The target is a DUF6624 domain-containing protein from Caulobacteraceae.

Target sequence: MRGKLVVGAVLCLTIHGLASASQEPVDAASKAIEALRRNAPIIRELAGMGALDQEMRTRFLALRQNASDEDRRALDGVWAREFEPIDQQHVMRLKALLNGRGWFTAEQVGDRASAAAFAIVIHSNDVEFQREALAKMEALSADQRPSGYAILFDRMAVEDGRPQRYGTQRPECLDGKHARPKSIEDPSHLDARRRSAGLQPFDEYLALLDKMYGRCSPPA

Starting binder sequence: MLTPEERKKLRKILSKLYPNAVIEDDDDIDFYISQFRFNPGDGTEEPVSRDDAIKILLDMADEE

Predicted complex (target, then binder):
């Protein structure tokens, strides 16, 4: 968190009490390192799956963006045959890793491995698994939840026909600009909930969508 | 290739967008550019290109 690296001389333990004053930061560092070493196999596995998940998508998108419409359809077929099975293997493995335990927090496995686990969930198209993952994330305190928690919460809310809590899904389109979704819990406190989940103010999010995707069109 | 000035701007805006992120090196920057590209709100829109994402993020940093 706010640790500062202090380069200092090695001190011998003495009766003078310097060991007591200097020992607390060393013990905290030793405990943190030991926890990371215990989790090293899980960290490596999650990071590896996450790296492959991201690399597959990066390379596929680059090929698809430069392709004709006909070639895009052919590439989508390649994705289904060659890459979807990898996603399915990642889902099966992550389910096994999560069996009988809580979500992998950044404190336990680091930001990258925790984000990798989230990416596997959100990319899975497995609604039941997504609900189970959401329940594990909800059991955490707000500051331990992954940054994508709000997206998954709202995805499940939309799936169930319930109001969204954070406004992350299904934006409306008004006059070519992205607008607030139709069904949001307690709209007057939306930004407070978004802030507590680490999200930008809602109007900034809508402006971002307009910048990223240009003018929207209403559904037919 | 990101210039040093672009790296500095990207670190700033990505840290604002991902307040719990630790962003220290180019690998961290690349990771969070990818998070920005592949996690749009509703999942019905296609991810933007890496170059477009960088342009958008740099524009956001300049607006600060």
């Amino acid at each position: 968190m706010r640790g500062k690296l202090v380069v200092g001389a090695v001190l011998c333990l003495t009766i003078h009490g310097l060991a007591s004053a200097s020992q607390e930061p060393v013990d905290a560092a030793s405990k943190a390192i030991e926890a990371l070493r215990r989790n090293a196999p899980i960290i490596r596995e999650l990071a590896g799956m996450g790296a492959l998940d991201q690399e597959m998508r990066t390379r596929f998108l680059a090929l698809r963006q430069n392709a004709s419409d006909e070639d895009r359809r052919a590439l989508d077929g390649v994705w289904a045959r060659e890459f979807e099975p990898i996603d399915q293997q990642h889902v099966m493995r992550l389910k096994a890793l999560l069996n009988g335990r809580g979500w992998f927090t950044a404190e336990q496995v680091g930001d990258r491995a925790s984000a990798a686990a989230f990416a596997i969930v959100i990319h899975s198209n497995d609604v039941e698994f997504q609900r189970e993952a959401l329940a594990k994330m909800e059991a955490l305190s707000a500051d331990q939840r992954p940054s994508g928690y709000a997206i998954l919460f709202d995805r499940m809310a939309v799936e169930d026909g319930r109001p969204q809590r954070y406004g992350t899904q299904r934006p409306e389109c008004l006059d070519g600009k992205h607008a607030r979704p139709k069904s949001i819990e307690d709209p007057s406190h939306l930004d407070a909930r978004r802030r507590s989940a680490g999200l930008q103010p809602f109007d900034e999010y809508l402006a971002l969508l307009d910048k990223m995707y240009g003018r929207c069109s209403p559904p037919a | 290739m990101l210039t040093p000035e672009e790296r500095k701007k990207l670190r700033k805006i990505l840290s604002k967008l991902y307040p719990n992120a630790v962003i220290e090196d180019d690998d961290d920057i690349d990771f969070y550019i990818s998070q920005f590209r592949f996690n749009p709100g509703d999942g019905t829109e296609e991810p933007v290109s890496r170059d477009d994402a960088i342009k958008i993020l740099l524009d956001m940093a300049d607006e600060e």

The structures and binding effects described here may be plausible, but all are computed and none is measured.

## Candidate 1: F38L

With F38L, predicted binding is reduced. In the starting design, F38 on the binder's second helix rests against target R57 and L61. The leucine variant cannot be placed reliably on the target, so its contacts are unknown. Leucine is still hydrophobic, but may lack the broad face needed to cover both residues.

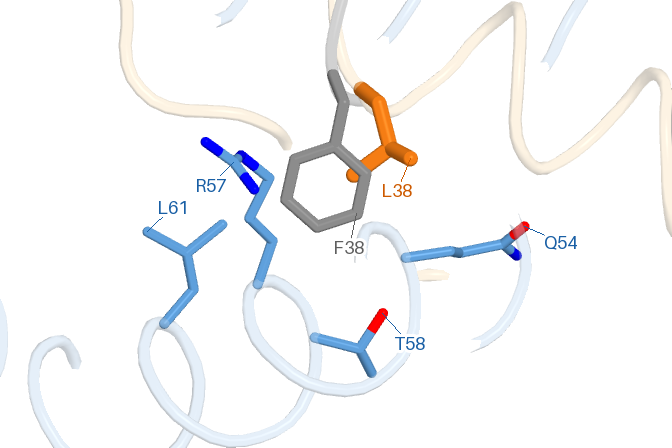
F38L near target Q54, R57, T58 and L61, with the old side chain in gray, the new one in orange and target residues in blue. In every panel, a dashed line is a polar contact in that particular model; the description keeps to bonds found in a majority of the models.

## Candidate 2: N39L

N39L is predicted to be neutral. N39, also on the second helix, only grazes target I151, and the leucine finds no consistent partner. Trading one marginal side chain for another seems to matter little in this pose, and the starting design remains the running best.

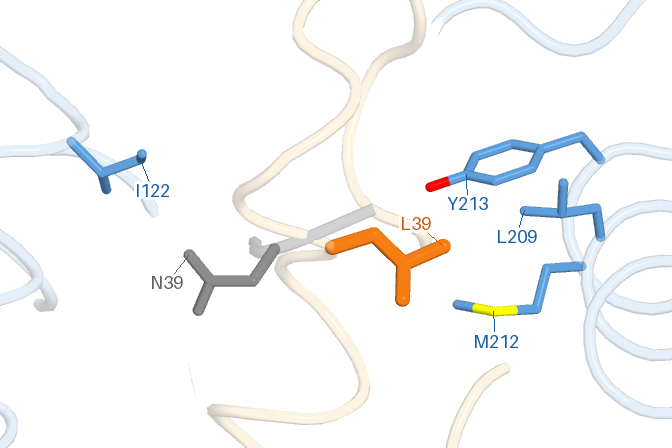
N39L with target I122, L209, M212 and Y213.

## Candidate 3: L17T

The L17T variant is expected to be a weaker binder. L17, on the first helix, has no lasting contact with the target, and the variant's pose is uncertain, so contacts do not explain the result. Threonine is smaller, more polar and less at home in a helix, which might unsettle the binder's own fold.

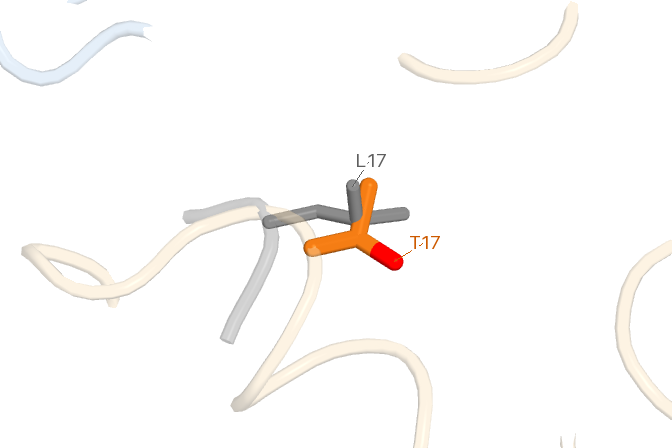
L17T, with no target residue close enough to be drawn.

## Candidate 4: E46M

E46M reduces predicted binding. From the loop after the second helix, E46 forms a salt bridge with target R64 and a backbone hydrogen bond to target Y213. The variant has no dependable pose. Methionine cannot pair with a positive charge, so losing the salt bridge is the likely cost.

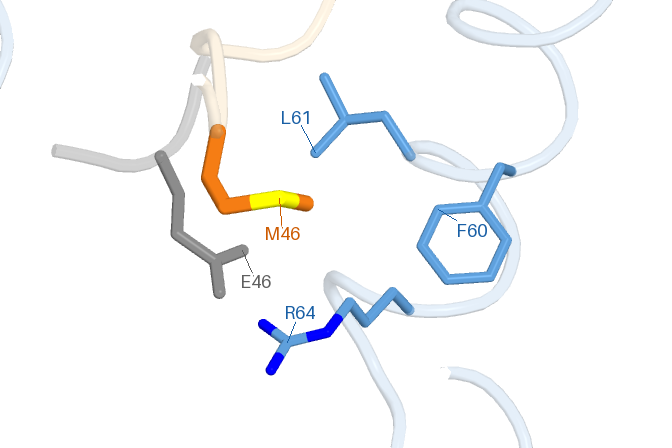
E46M with target F60, L61 and R64.

## Candidate 5: G43V + I56V

Predicted binding is improved by G43V + I56V. At the end of the second helix, G43 brushes target R155, while V43 brushes both R155 and Q169. On the third helix, V56 keeps the contacts I56 has with target K211 and M212. Binder D42 loses its packing against target Q169.

These small changes offer no clear explanation, and neither edit can be credited alone. Both are carried forward in the new running best.

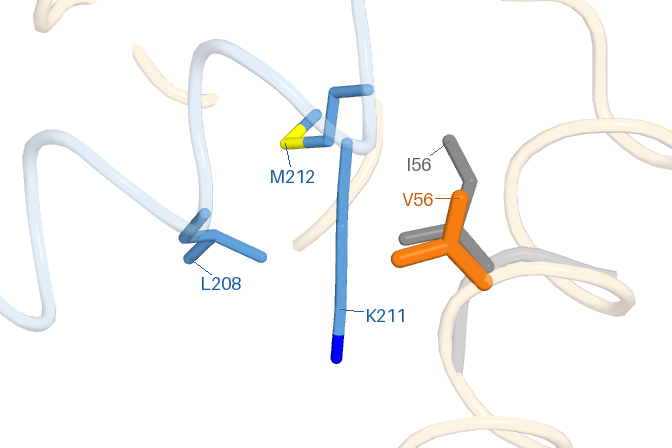
I56V with target L208, K211 and M212.

## Candidate 6: D42E

D42E leaves predicted binding unchanged. D42, late in the second helix, lies against target P171, whereas the longer glutamate only skims T168 and Q169. Meanwhile binder V43 gains contact with target L209 and Y213. The charge is preserved and the packing changes may cancel out. The edit is not kept.

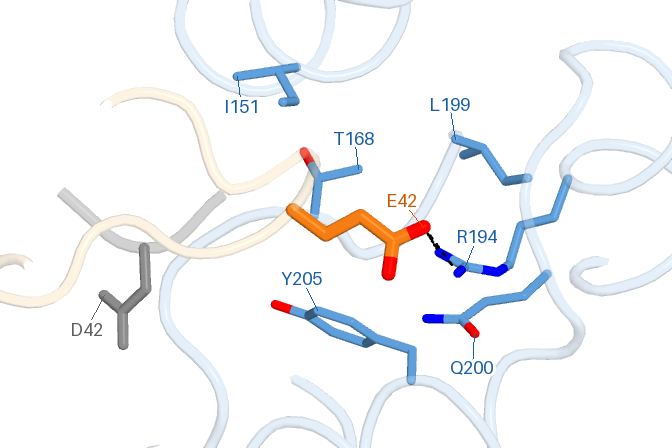
D42E with target I151, T168, R194, L199, Q200 and Y205, the old binder laid onto the new pose.

## Candidate 7: F36H + F38Y

Together, F36H + F38Y are predicted to be strongly deleterious. Both phenylalanines belong to the second helix, with F36 against target L208 and M212 and F38 against target R57 and L61. No trustworthy pose emerges for the variant. The edits keep rings but add polar atoms, which may suit these largely nonpolar contacts poorly. Either or both could be responsible.

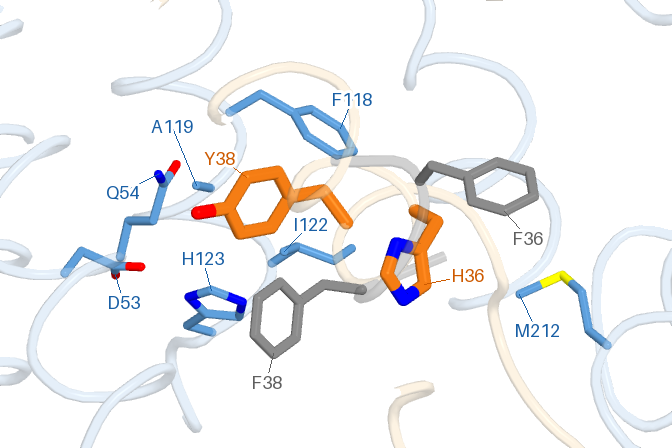
F36H + F38Y with target D53, Q54, F118, A119, I122, H123 and M212, the variant laid onto the earlier design's pose.

## Candidate 8: F36L

Predicted binding is unchanged with F36L. Where F36 reaches both target L208 and M212, leucine reaches only M212, and binder E45 loses its packing against target Y213. A smaller hydrophobic side chain appears sufficient here, so the ring itself may be dispensable. With no clear gain, the running best keeps F36.

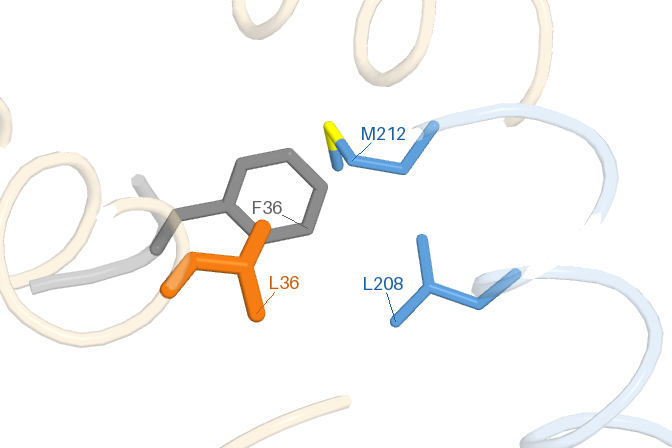
F36L with target L208 and M212.

## Candidate 9: D28F + F31W

D28F + F31W is expected to give a much weaker binder. Early in the second helix, D28 forms a salt bridge with target R112, and F31 sits against target R112 and A115. How the variant would dock is unclear. One edit removes the arginine's charge partner and both add bulk, so lost attraction and crowding are plausible causes, though their effects cannot be separated.

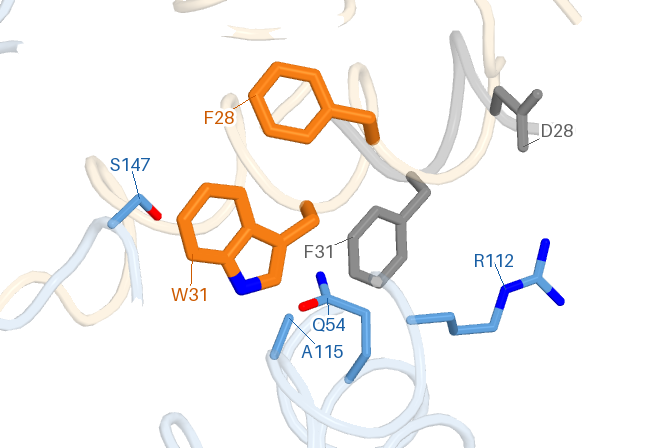
D28F + F31W with target Q54, R112, A115 and S147.

## Candidate 10: E63V

E63V is predicted to be deleterious. Near the end of the third helix, E63 pairs with target K211 in a salt bridge. Valine is short and uncharged, and the variant settles into no reliable pose. Even this close to the binder's terminus, a charge pair seems to matter.

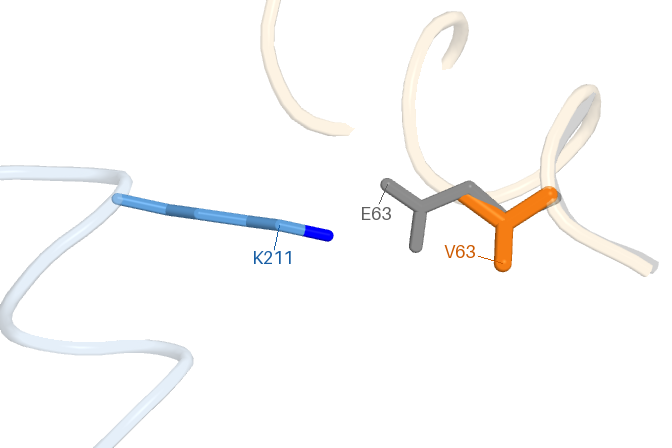
E63V with target K211, the variant laid onto the earlier design's pose.

## Candidate 11: Y32F

Y32F also lowers predicted binding. In the running best, Y32 on the second helix hydrogen bonds to target D111. The variant's placement is uncertain, but the edit removes only a hydroxyl, which points to that hydrogen bond as the useful feature.

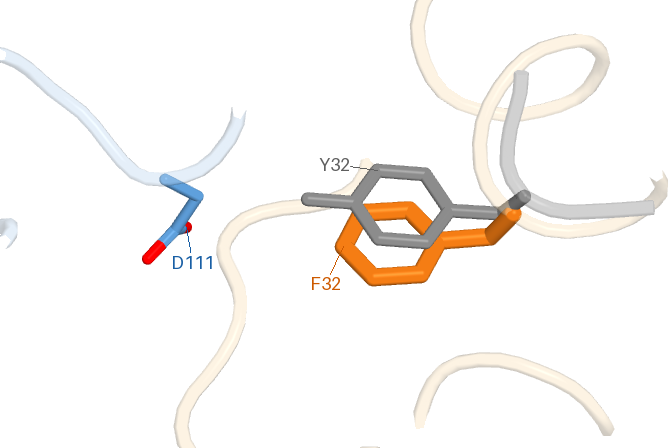
Y32F with target D111.

## Candidate 12: T44G

T44G is predicted to be beneficial. Neither threonine nor glycine at this loop position holds a contact with the target. The difference appears next door, where binder V43 now nestles against target P171, L209 and Y213.

Glycine allows backbone angles that threonine disfavors, and may let the loop seat the valine better. Two of these contacts also appear with D42E without a predicted gain, so they may not be the whole explanation. T44G joins the running best.

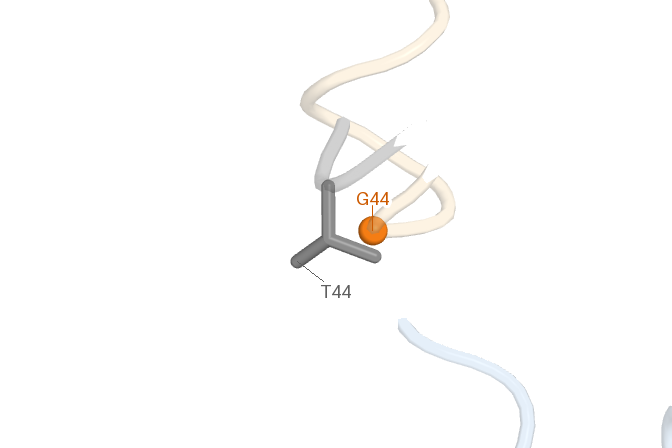
T44G, with no target residue close enough to be drawn.

## Candidate 13: F36L + V48H

With F36L + V48H, predicted binding is reduced. L36 loses target M212 and only grazes L208. In the loop, H48 keeps the valine's contacts with target M212 and Y213 and adds a hydrogen bond to the M212 backbone. Binder M60 gains contact with target K211, but binder E45 loses a hydrogen bond to target H178, and binder P47 leaves target L61.

F36L alone is neutral in candidate 8, so suspicion falls on the larger, more polar histidine or on the combination, although that comparison predates T44G. A new hydrogen bond need not make up for disturbed neighbors.

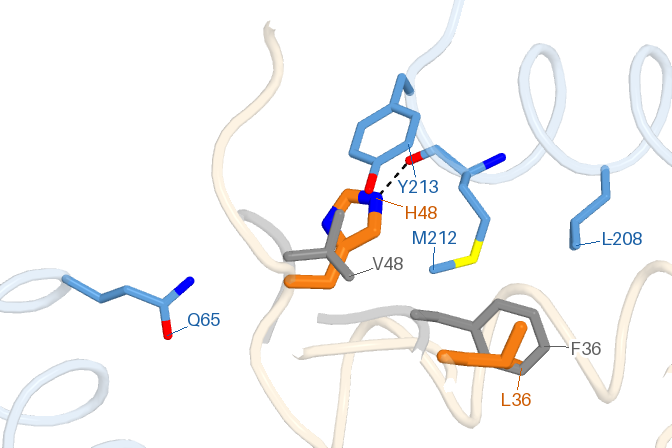
F36L + V48H with target Q65, L208, M212 and Y213.

## Candidate 14: P47M

P47M sharply reduces predicted binding. P47, in the same loop, rests on target L61 and makes a backbone hydrogen bond to target Q65. The variant yields no convincing pose. Methionine could offer hydrophobic contact too, which suggests that proline's compact shape or its restraint on the backbone is what counts.

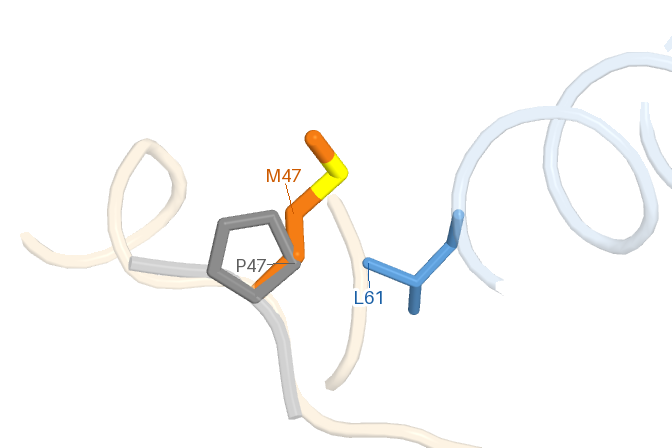
P47M with target L61.

## Candidate 15: N39L

Made on the current running best, N39L greatly improves predicted binding. N39 has only glancing contact with target I122 and I151, while L39 packs properly against I122, a natural hydrophobic match. The pose shifts: binder F36 and P40 gain contact with target Y213, and binder M60 with target K211, though binder P47 gives up its hydrogen bond to target Q65.

The same edit is neutral in candidate 2. Its benefit therefore seems to depend on one or more of G43V, I56V and T44G, perhaps because they let leucine reach I122. N39L is carried forward.

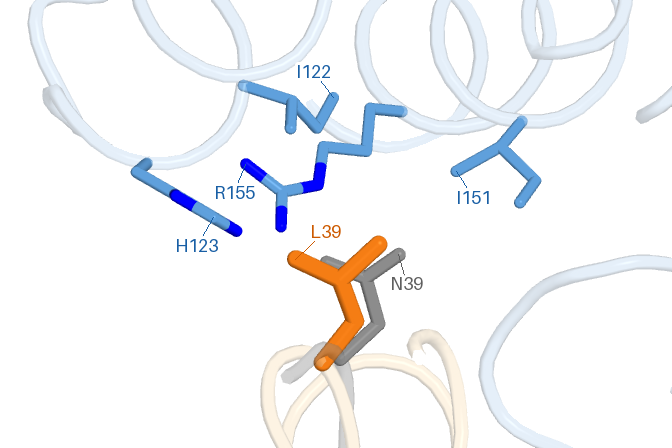
N39L with target I122, H123, I151 and R155.

## The overall best design

Candidate 15 is the overall best, carrying N39L + G43V + T44G + I56V. It is expected to be a much stronger binder than the starting design, and its interface is modelled with confidence.

Final binder sequence: MLTPEERKKLRKILSKLYPNAVIEDDDDIDFYISQFRFLPGDVGEEPVSRDDAIKVLLDMADEE

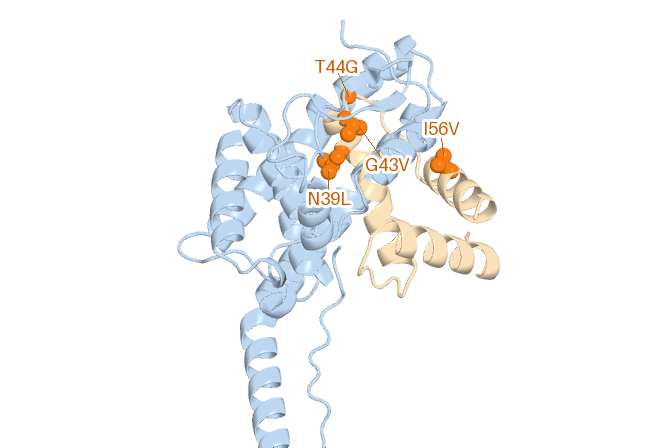
The whole final complex, with the target in pale blue, the binder in pale orange and side chains that differ from the start as orange spheres.

## What this target wants

The predictions favor broad hydrophobic coverage of target L208, L209, M212 and Y213. Binder F36, P40, V43 and V48 supply much of it, helped by L17 and by A53, V56, L57 and M60 on the third helix. Position 36 tolerates leucine in the one design where it is tried alone. Binder position 38 favors phenylalanine against target R57 and L61, and position 39 favors leucine against target I122, given the other retained edits.

Around this packing, the predictions favor acidic binder residues facing the target's positive charges: D25, D27 and D28 at R112, D42 at R155, E46 at R64 and E63 at K211. Binder E45 adds a hydrogen bond to target H178. In the binder's loop, glycine is preferred at 44 and proline at 47.

The predictions argue against replacing E46 or E63 with nonpolar residues, shrinking F38 to leucine, putting threonine at 17, or removing the Y32 hydroxyl, although its hydrogen bond is not among the final contacts. Added polarity at 36, 38 and 48 and extra bulk at 28 and 31 also look unfavorable, but that evidence comes only from paired edits.